# Tuning a minibinder against a bacterial DNA repair methyltransferase

A lone tryptophan stands out at this binding site, a bulky ring system on a surface rich in glycine and alanine. It belongs to the target, a bacterial methylated-DNA--[protein]-cysteine S-methyltransferase, against which a 70-residue minibinder was changed one mutation at a time. All structures and binding outcomes here came from computation, and none was measured.

Target sequence: MTSSPEPLHAVLAETALGWAGVALSPSGIRYATLFHRTREACKGELSACGADFEPDDRAGDIVHLLQGYARGEVSLDDYPVDIPAGGQLQRRVWSALRDVPRGETRSYGWLTRRIGEPPGAARAVGAAVGANPIPLWLPCHRIIGSDGSLHGFGGGLAMKQAILEAEGALPKSLL

Starting binder sequence: MKEPKNPIQKMLYNKFKFYFEEYLKTGEFSSYLENQVFQAKADPELREFPYDWVKKNHPEAVELFKKLVA

In the starting model, the binder's first helix ran from the target's W94 and the loop at P84 to G86 across to the target helix bearing G44, E45 and A48. The binder's second helix met a glycine-rich target loop at G154 and G155.

## Round 1: L to A at position 12

Mutating the binder from L to A at position 12 was predicted to diminish binding. L12, in the first helix, had rested against the target's A131, whereas alanine kept no consistent contact with the target. The binder's M11 picked up the target's C49, apparently without making up the loss. A partner as small as A131 probably leaves the binder to supply the reach. The starting sequence remained the best design so far.

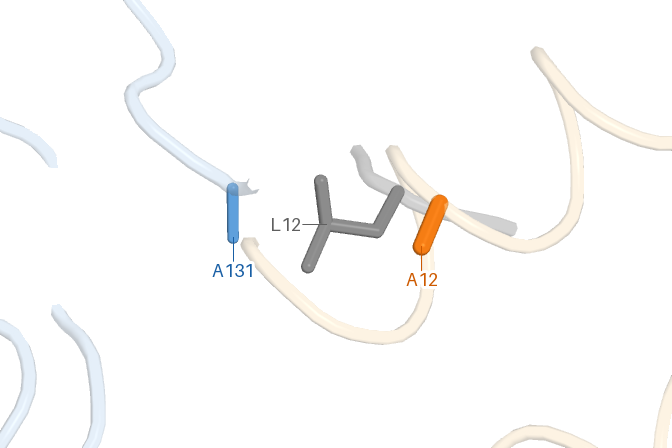
L to A at binder position 12 beside target A131, with the old side chain in gray, the new one in orange and the target in blue. Each close-up shows one of several predicted models, with close polar atoms joined by dashes; the text counts only contacts that most of the models share.

## Round 2: N to G at position 14

The design with N to G at position 14 came out far ahead in the prediction. This first-helix position only grazed the target's A48, both before and after, and elsewhere a salt bridge between the binder's E28 and the target's R37 disappeared. These contacts do not explain the gain, especially since glycine usually destabilizes a helix. G14 was carried forward.

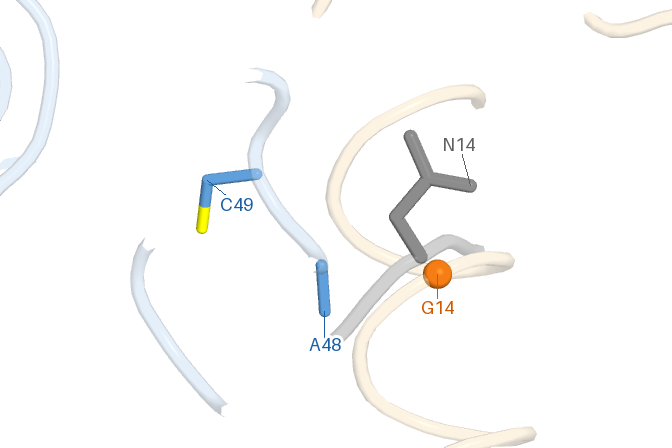
N to G at binder position 14, with target A48 and C49.

## Round 3: F to D at position 18

Changing F to D at position 18 was predicted to diminish binding sharply. From the first helix, the F18 ring had lain against the target's A41, G44 and E45. With aspartate, the binder could not be placed reliably, so its new contacts are unknown. A plausible reading is that the mutation removed a broad nonpolar face and brought a negative charge toward the acidic E45. F18 stayed.

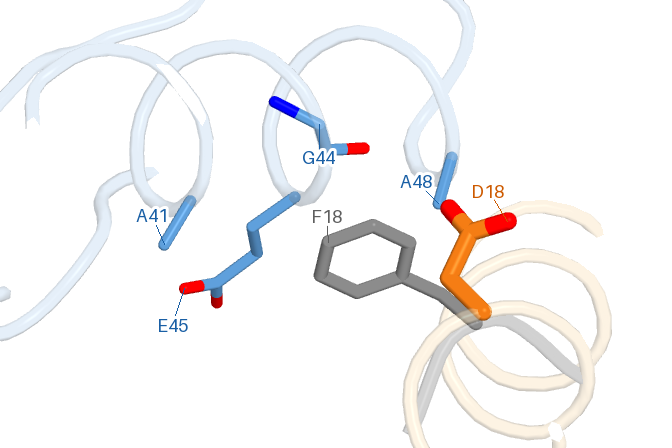
F to D at binder position 18, with the variant overlaid on the earlier design's pose beside target A41, G44, E45 and A48.

## Round 4: I to L at position 8

With I to L at position 8, the binder fell far behind the best design so far in the prediction. I8, early in the first helix, had nestled among the target's P84, W94 and P133. Leucine kept W94 and P133 but lost P84. The binder's F18 gained the target's A48, but its P7 left the target's A85, and its K15 lost both packing and a salt bridge with the target's E45.

Leucine has the same atoms as isoleucine but branches one carbon farther from the backbone, and that difference may have shifted how the whole helix sat. The mutation was dropped.

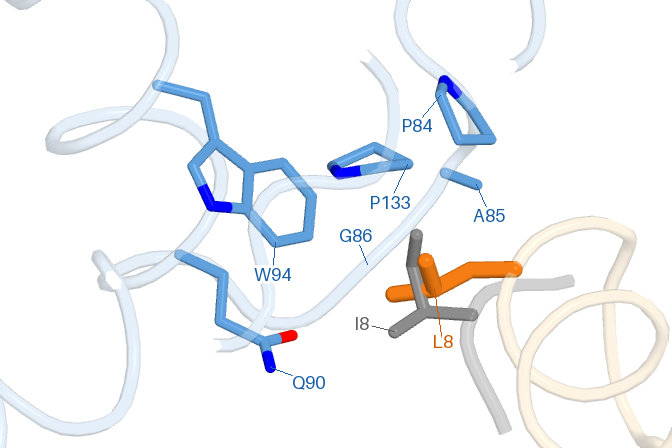
I to L at binder position 8, with target residues including P84, W94 and P133.

## Round 5: Y to F at position 19

The mutation Y to F at position 19 was predicted to boost binding. In the first helix, Y19 had leaned on the target's H36 and E45 and formed a hydrogen bond with E45. Phenylalanine preserved the packing without that bond, while the binder's S31 gained a hydrogen bond to the backbone of the target's G156. An interface hydroxyl must give up some bonding to water, and this one may not have repaid the cost. F19 joined G14 in the best design so far.

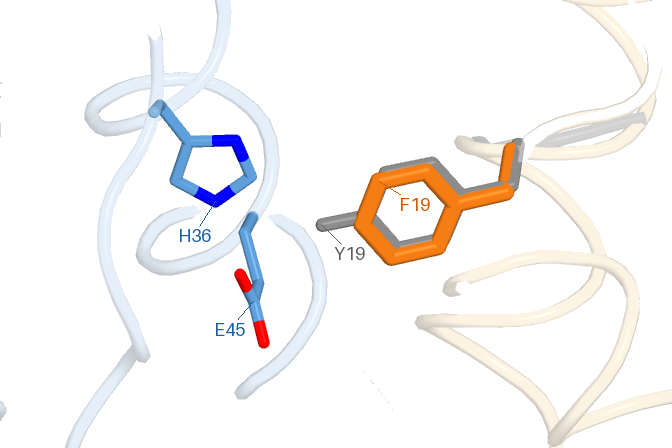
Y to F at binder position 19, with target H36 and E45.

## Round 6: P to V at position 50

Swapping P to V at position 50 put the design ahead in the prediction. Neither residue, in the third helix, made lasting contact with the target, and the binder's P7 lost its contact with the target's A85, so the interface offers no clear explanation. Proline lacks the backbone NH used in helical hydrogen bonds, and replacing it might have helped the binder's own fold. V50 was kept alongside G14 and F19.

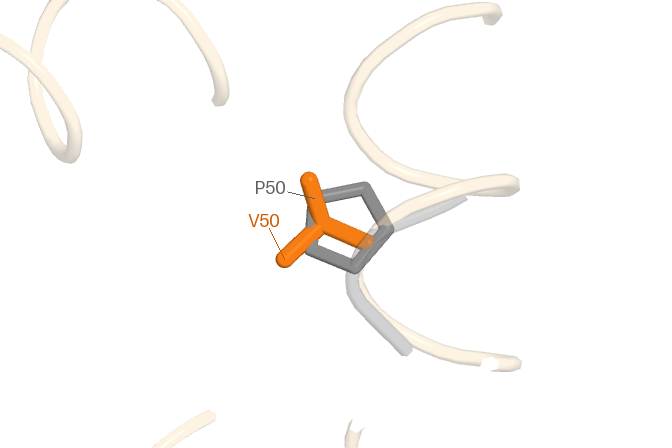
P to V at binder position 50, with no target residue near enough to draw.

## Round 7: I to H at position 8

The prediction placed I to H at position 8 behind the best design so far. Histidine retained the target's W94 and P133, reached A131 and formed a hydrogen bond to its backbone, but gave up P84. The binder's L12 lost its own hold on A131, although M11 and F18 gained the target's C49 and A48, respectively. A flat, polar ring probably fitted this largely nonpolar patch less well, even with a new hydrogen bond. I8 was retained.

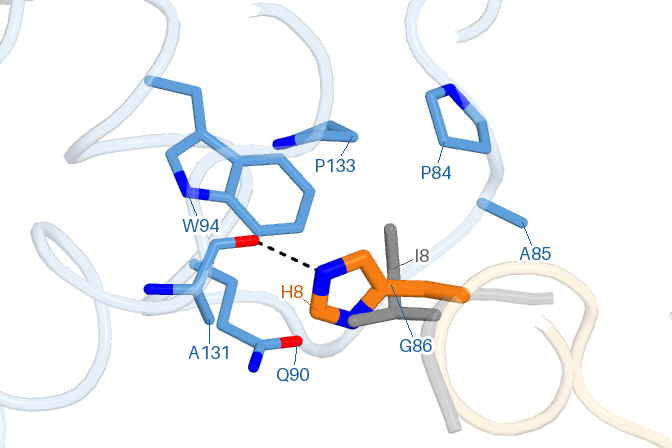
I to H at binder position 8, with target residues including P84, W94, A131 and P133.

## Round 8: F to T at position 18

Predicted binding diminished with F to T at position 18. Where phenylalanine had covered the target's A41, G44 and E45, threonine merely brushed G44 and A48. The binder's K15 also came away from the target's C49. Glycine leaves a shallow spot on a helix surface, and threonine was probably too short to fill the one at G44. The mutation was not kept.

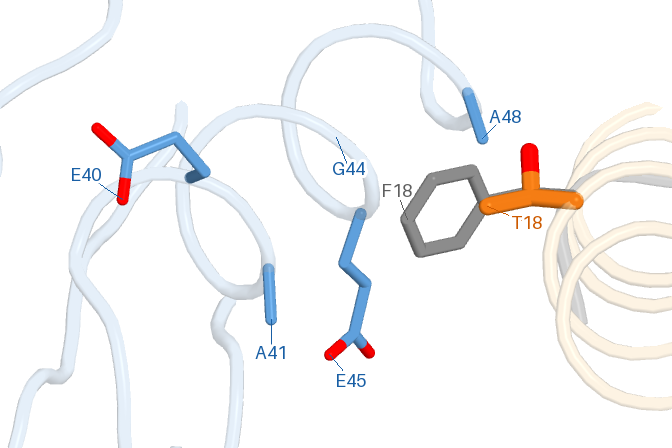
F to T at binder position 18, with target E40, A41, G44, E45 and A48.

## Round 9: K to R at position 15

Exchanging K to R at position 15 left predicted binding about level. K15, in the first helix, had lain along the target's E45 and C49 and formed a salt bridge with E45. Arginine did the same and added a hydrogen bond to the backbone of the target's A32. What the two residues share, a long side chain with a positive tip, seemed to matter more than the extra bond. The best design so far kept K15.

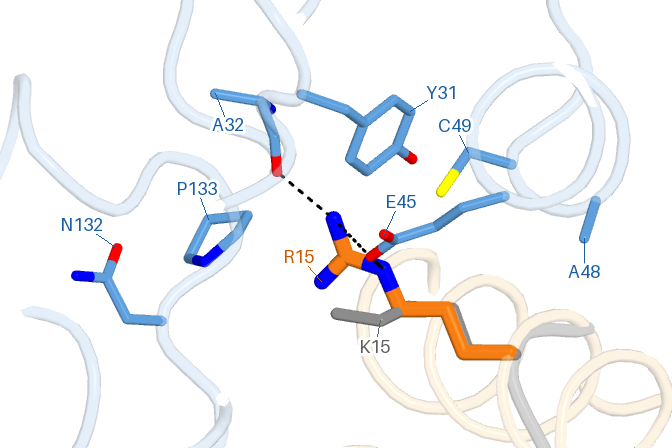
K to R at binder position 15, with target residues including A32, E45 and C49.

## Round 10: F to W at position 38

The design carrying F to W at position 38 came out roughly even in the prediction. Both rings, projecting from the second helix, sat against the target's G126 and A127. The larger ring found no new partner, which suggests that phenylalanine already covered this small patch. F38 remained.

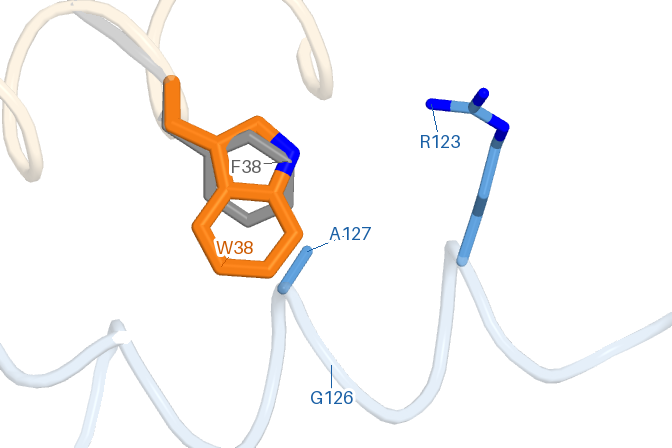
F to W at binder position 38, with target R123, G126 and A127.

## Round 11: F to V at position 18

Mutating F to V at position 18 was predicted to diminish binding. Valine settled against the target's A48 and lost the ring's contacts with A41, G44 and E45. It resembles threonine in shape but has no hydroxyl, so their shared decline suggests that nonpolar character was not enough without the ring's reach and breadth. F18 again stayed.

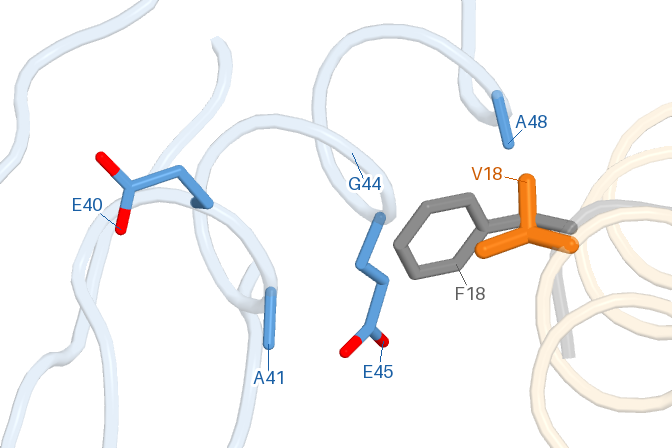
F to V at binder position 18, with target E40, A41, G44, E45 and A48.

## Round 12: F to R at position 18

The variant with F to R at position 18 came out far behind in the prediction. Arginine touched the target's G44 and made a hydrogen bond to the backbone of E40, but no longer lay against A41 or E45. It formed no salt bridge despite the glutamates nearby. With both aspartate and arginine faring so poorly, this patch appeared to favor an uncharged ring over a charge of either sign. The mutation was discarded.

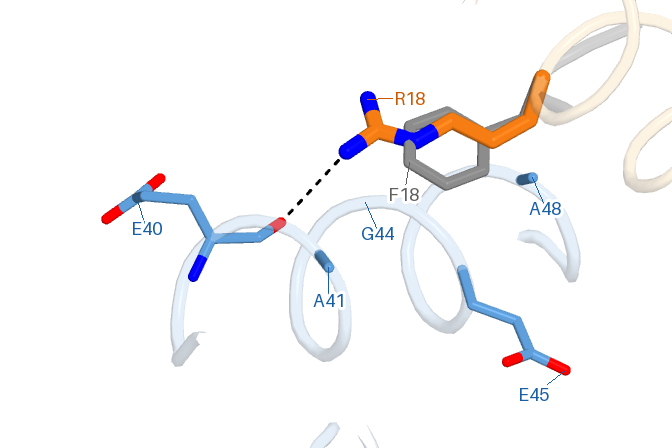
F to R at binder position 18, with target E40, A41, G44, E45 and A48.

## Round 13: K to E at position 66

Predicted binding was essentially unchanged by K to E at position 66. This fourth-helix position had no persistent target contact with either residue, which probably explains why reversing its charge mattered so little. K66 was left in place.

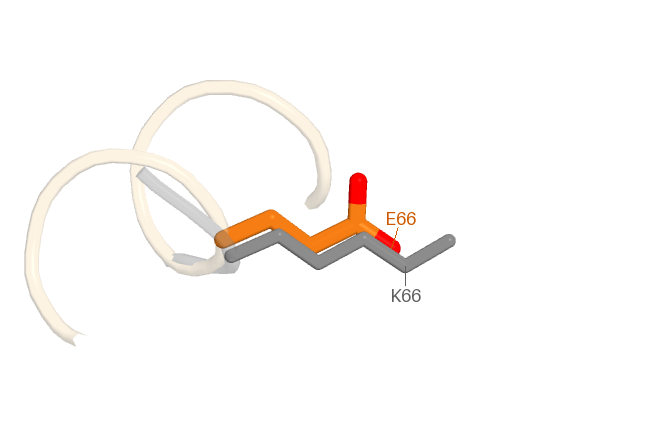
K to E at binder position 66, with no target residue close enough to show.

## Round 14: N to E at position 57

The mutation N to E at position 57 roughly tied with the best design so far in the prediction. Neither side chain engaged the target from this spot in the third helix, so the added charge presumably had little to act on. N57 was retained.

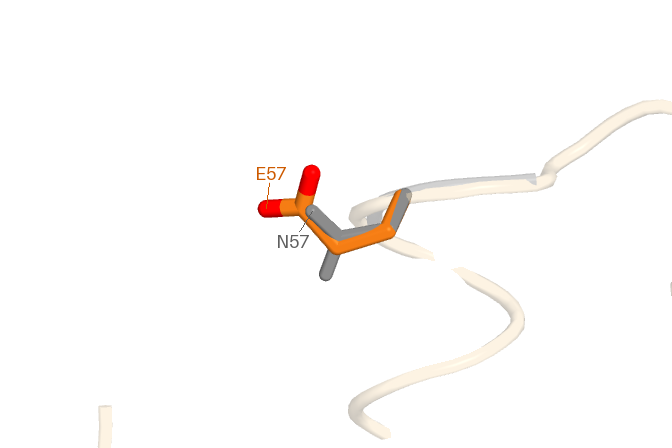
N to E at binder position 57, with no target residue within drawing range.

## Round 15: I to F at position 8

Changing I to F at position 8 left the design behind in the prediction. Phenylalanine still met the target's W94 and reached Q90 and A131, but lost P84 and P133. Like leucine and histidine, it kept the tryptophan and gave up P84, suggesting that isoleucine's particular shape let it span this patch. I8 stayed.

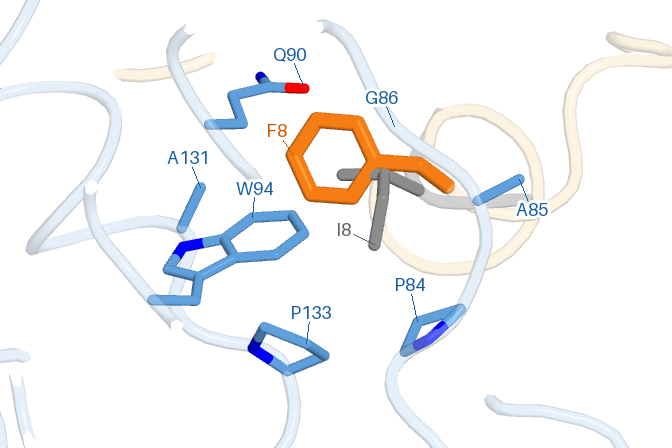
I to F at binder position 8, with target residues including P84, Q90, W94, A131 and P133.

## The resulting design

The overall best design emerged in round 6 and came out far ahead of the start in the prediction. It combined N to G at position 14, Y to F at position 19 and P to V at position 50, and its interface was modelled with confidence.

Final binder sequence: MKEPKNPIQKMLYGKFKFFFEEYLKTGEFSSYLENQVFQAKADPELREFVYDWVKKNHPEAVELFKKLVA

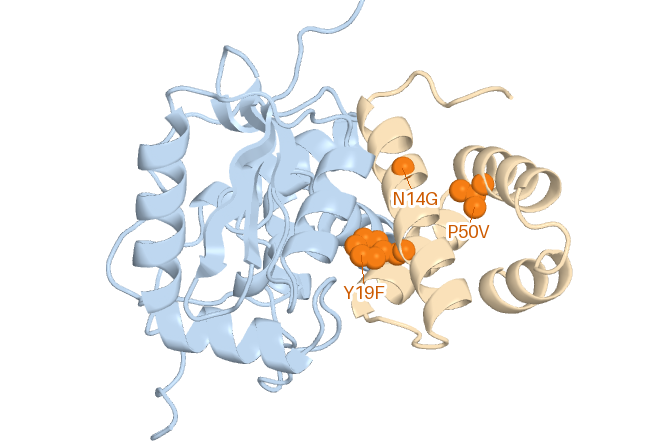
The whole final complex, with the target in pale blue, the binder in pale orange and the side chains that differ from the start as orange spheres.

## What this target wants from a binder

The predictions favor a first helix with closely fitted side chains. Binder position 8 did best with isoleucine against the target's P84, W94 and P133, and position 18 with phenylalanine across A41, G44 and E45. Position 12 favored leucine's reach to A131, and position 19 a ring without a hydroxyl against H36 and E45. At position 15, either lysine or arginine paired with the target's E45. The binder's G14 and V50 were also favored, for reasons the contacts do not reveal.

On the second helix, position 38 accepted either phenylalanine or tryptophan over the target's G126 and A127. The binder's S31, Y32, N35 and Q39, along with M11 on the first helix, completed the modelled interface, partly through hydrogen bonds to the target's backbone, but were never varied.

The predictions argue against shortening binder position 12, placing small or charged residues at 18, or reshaping 8, even to leucine. Charge changes away from the interface made little difference, and an added hydrogen bond did not rescue designs that gave up their nonpolar fit.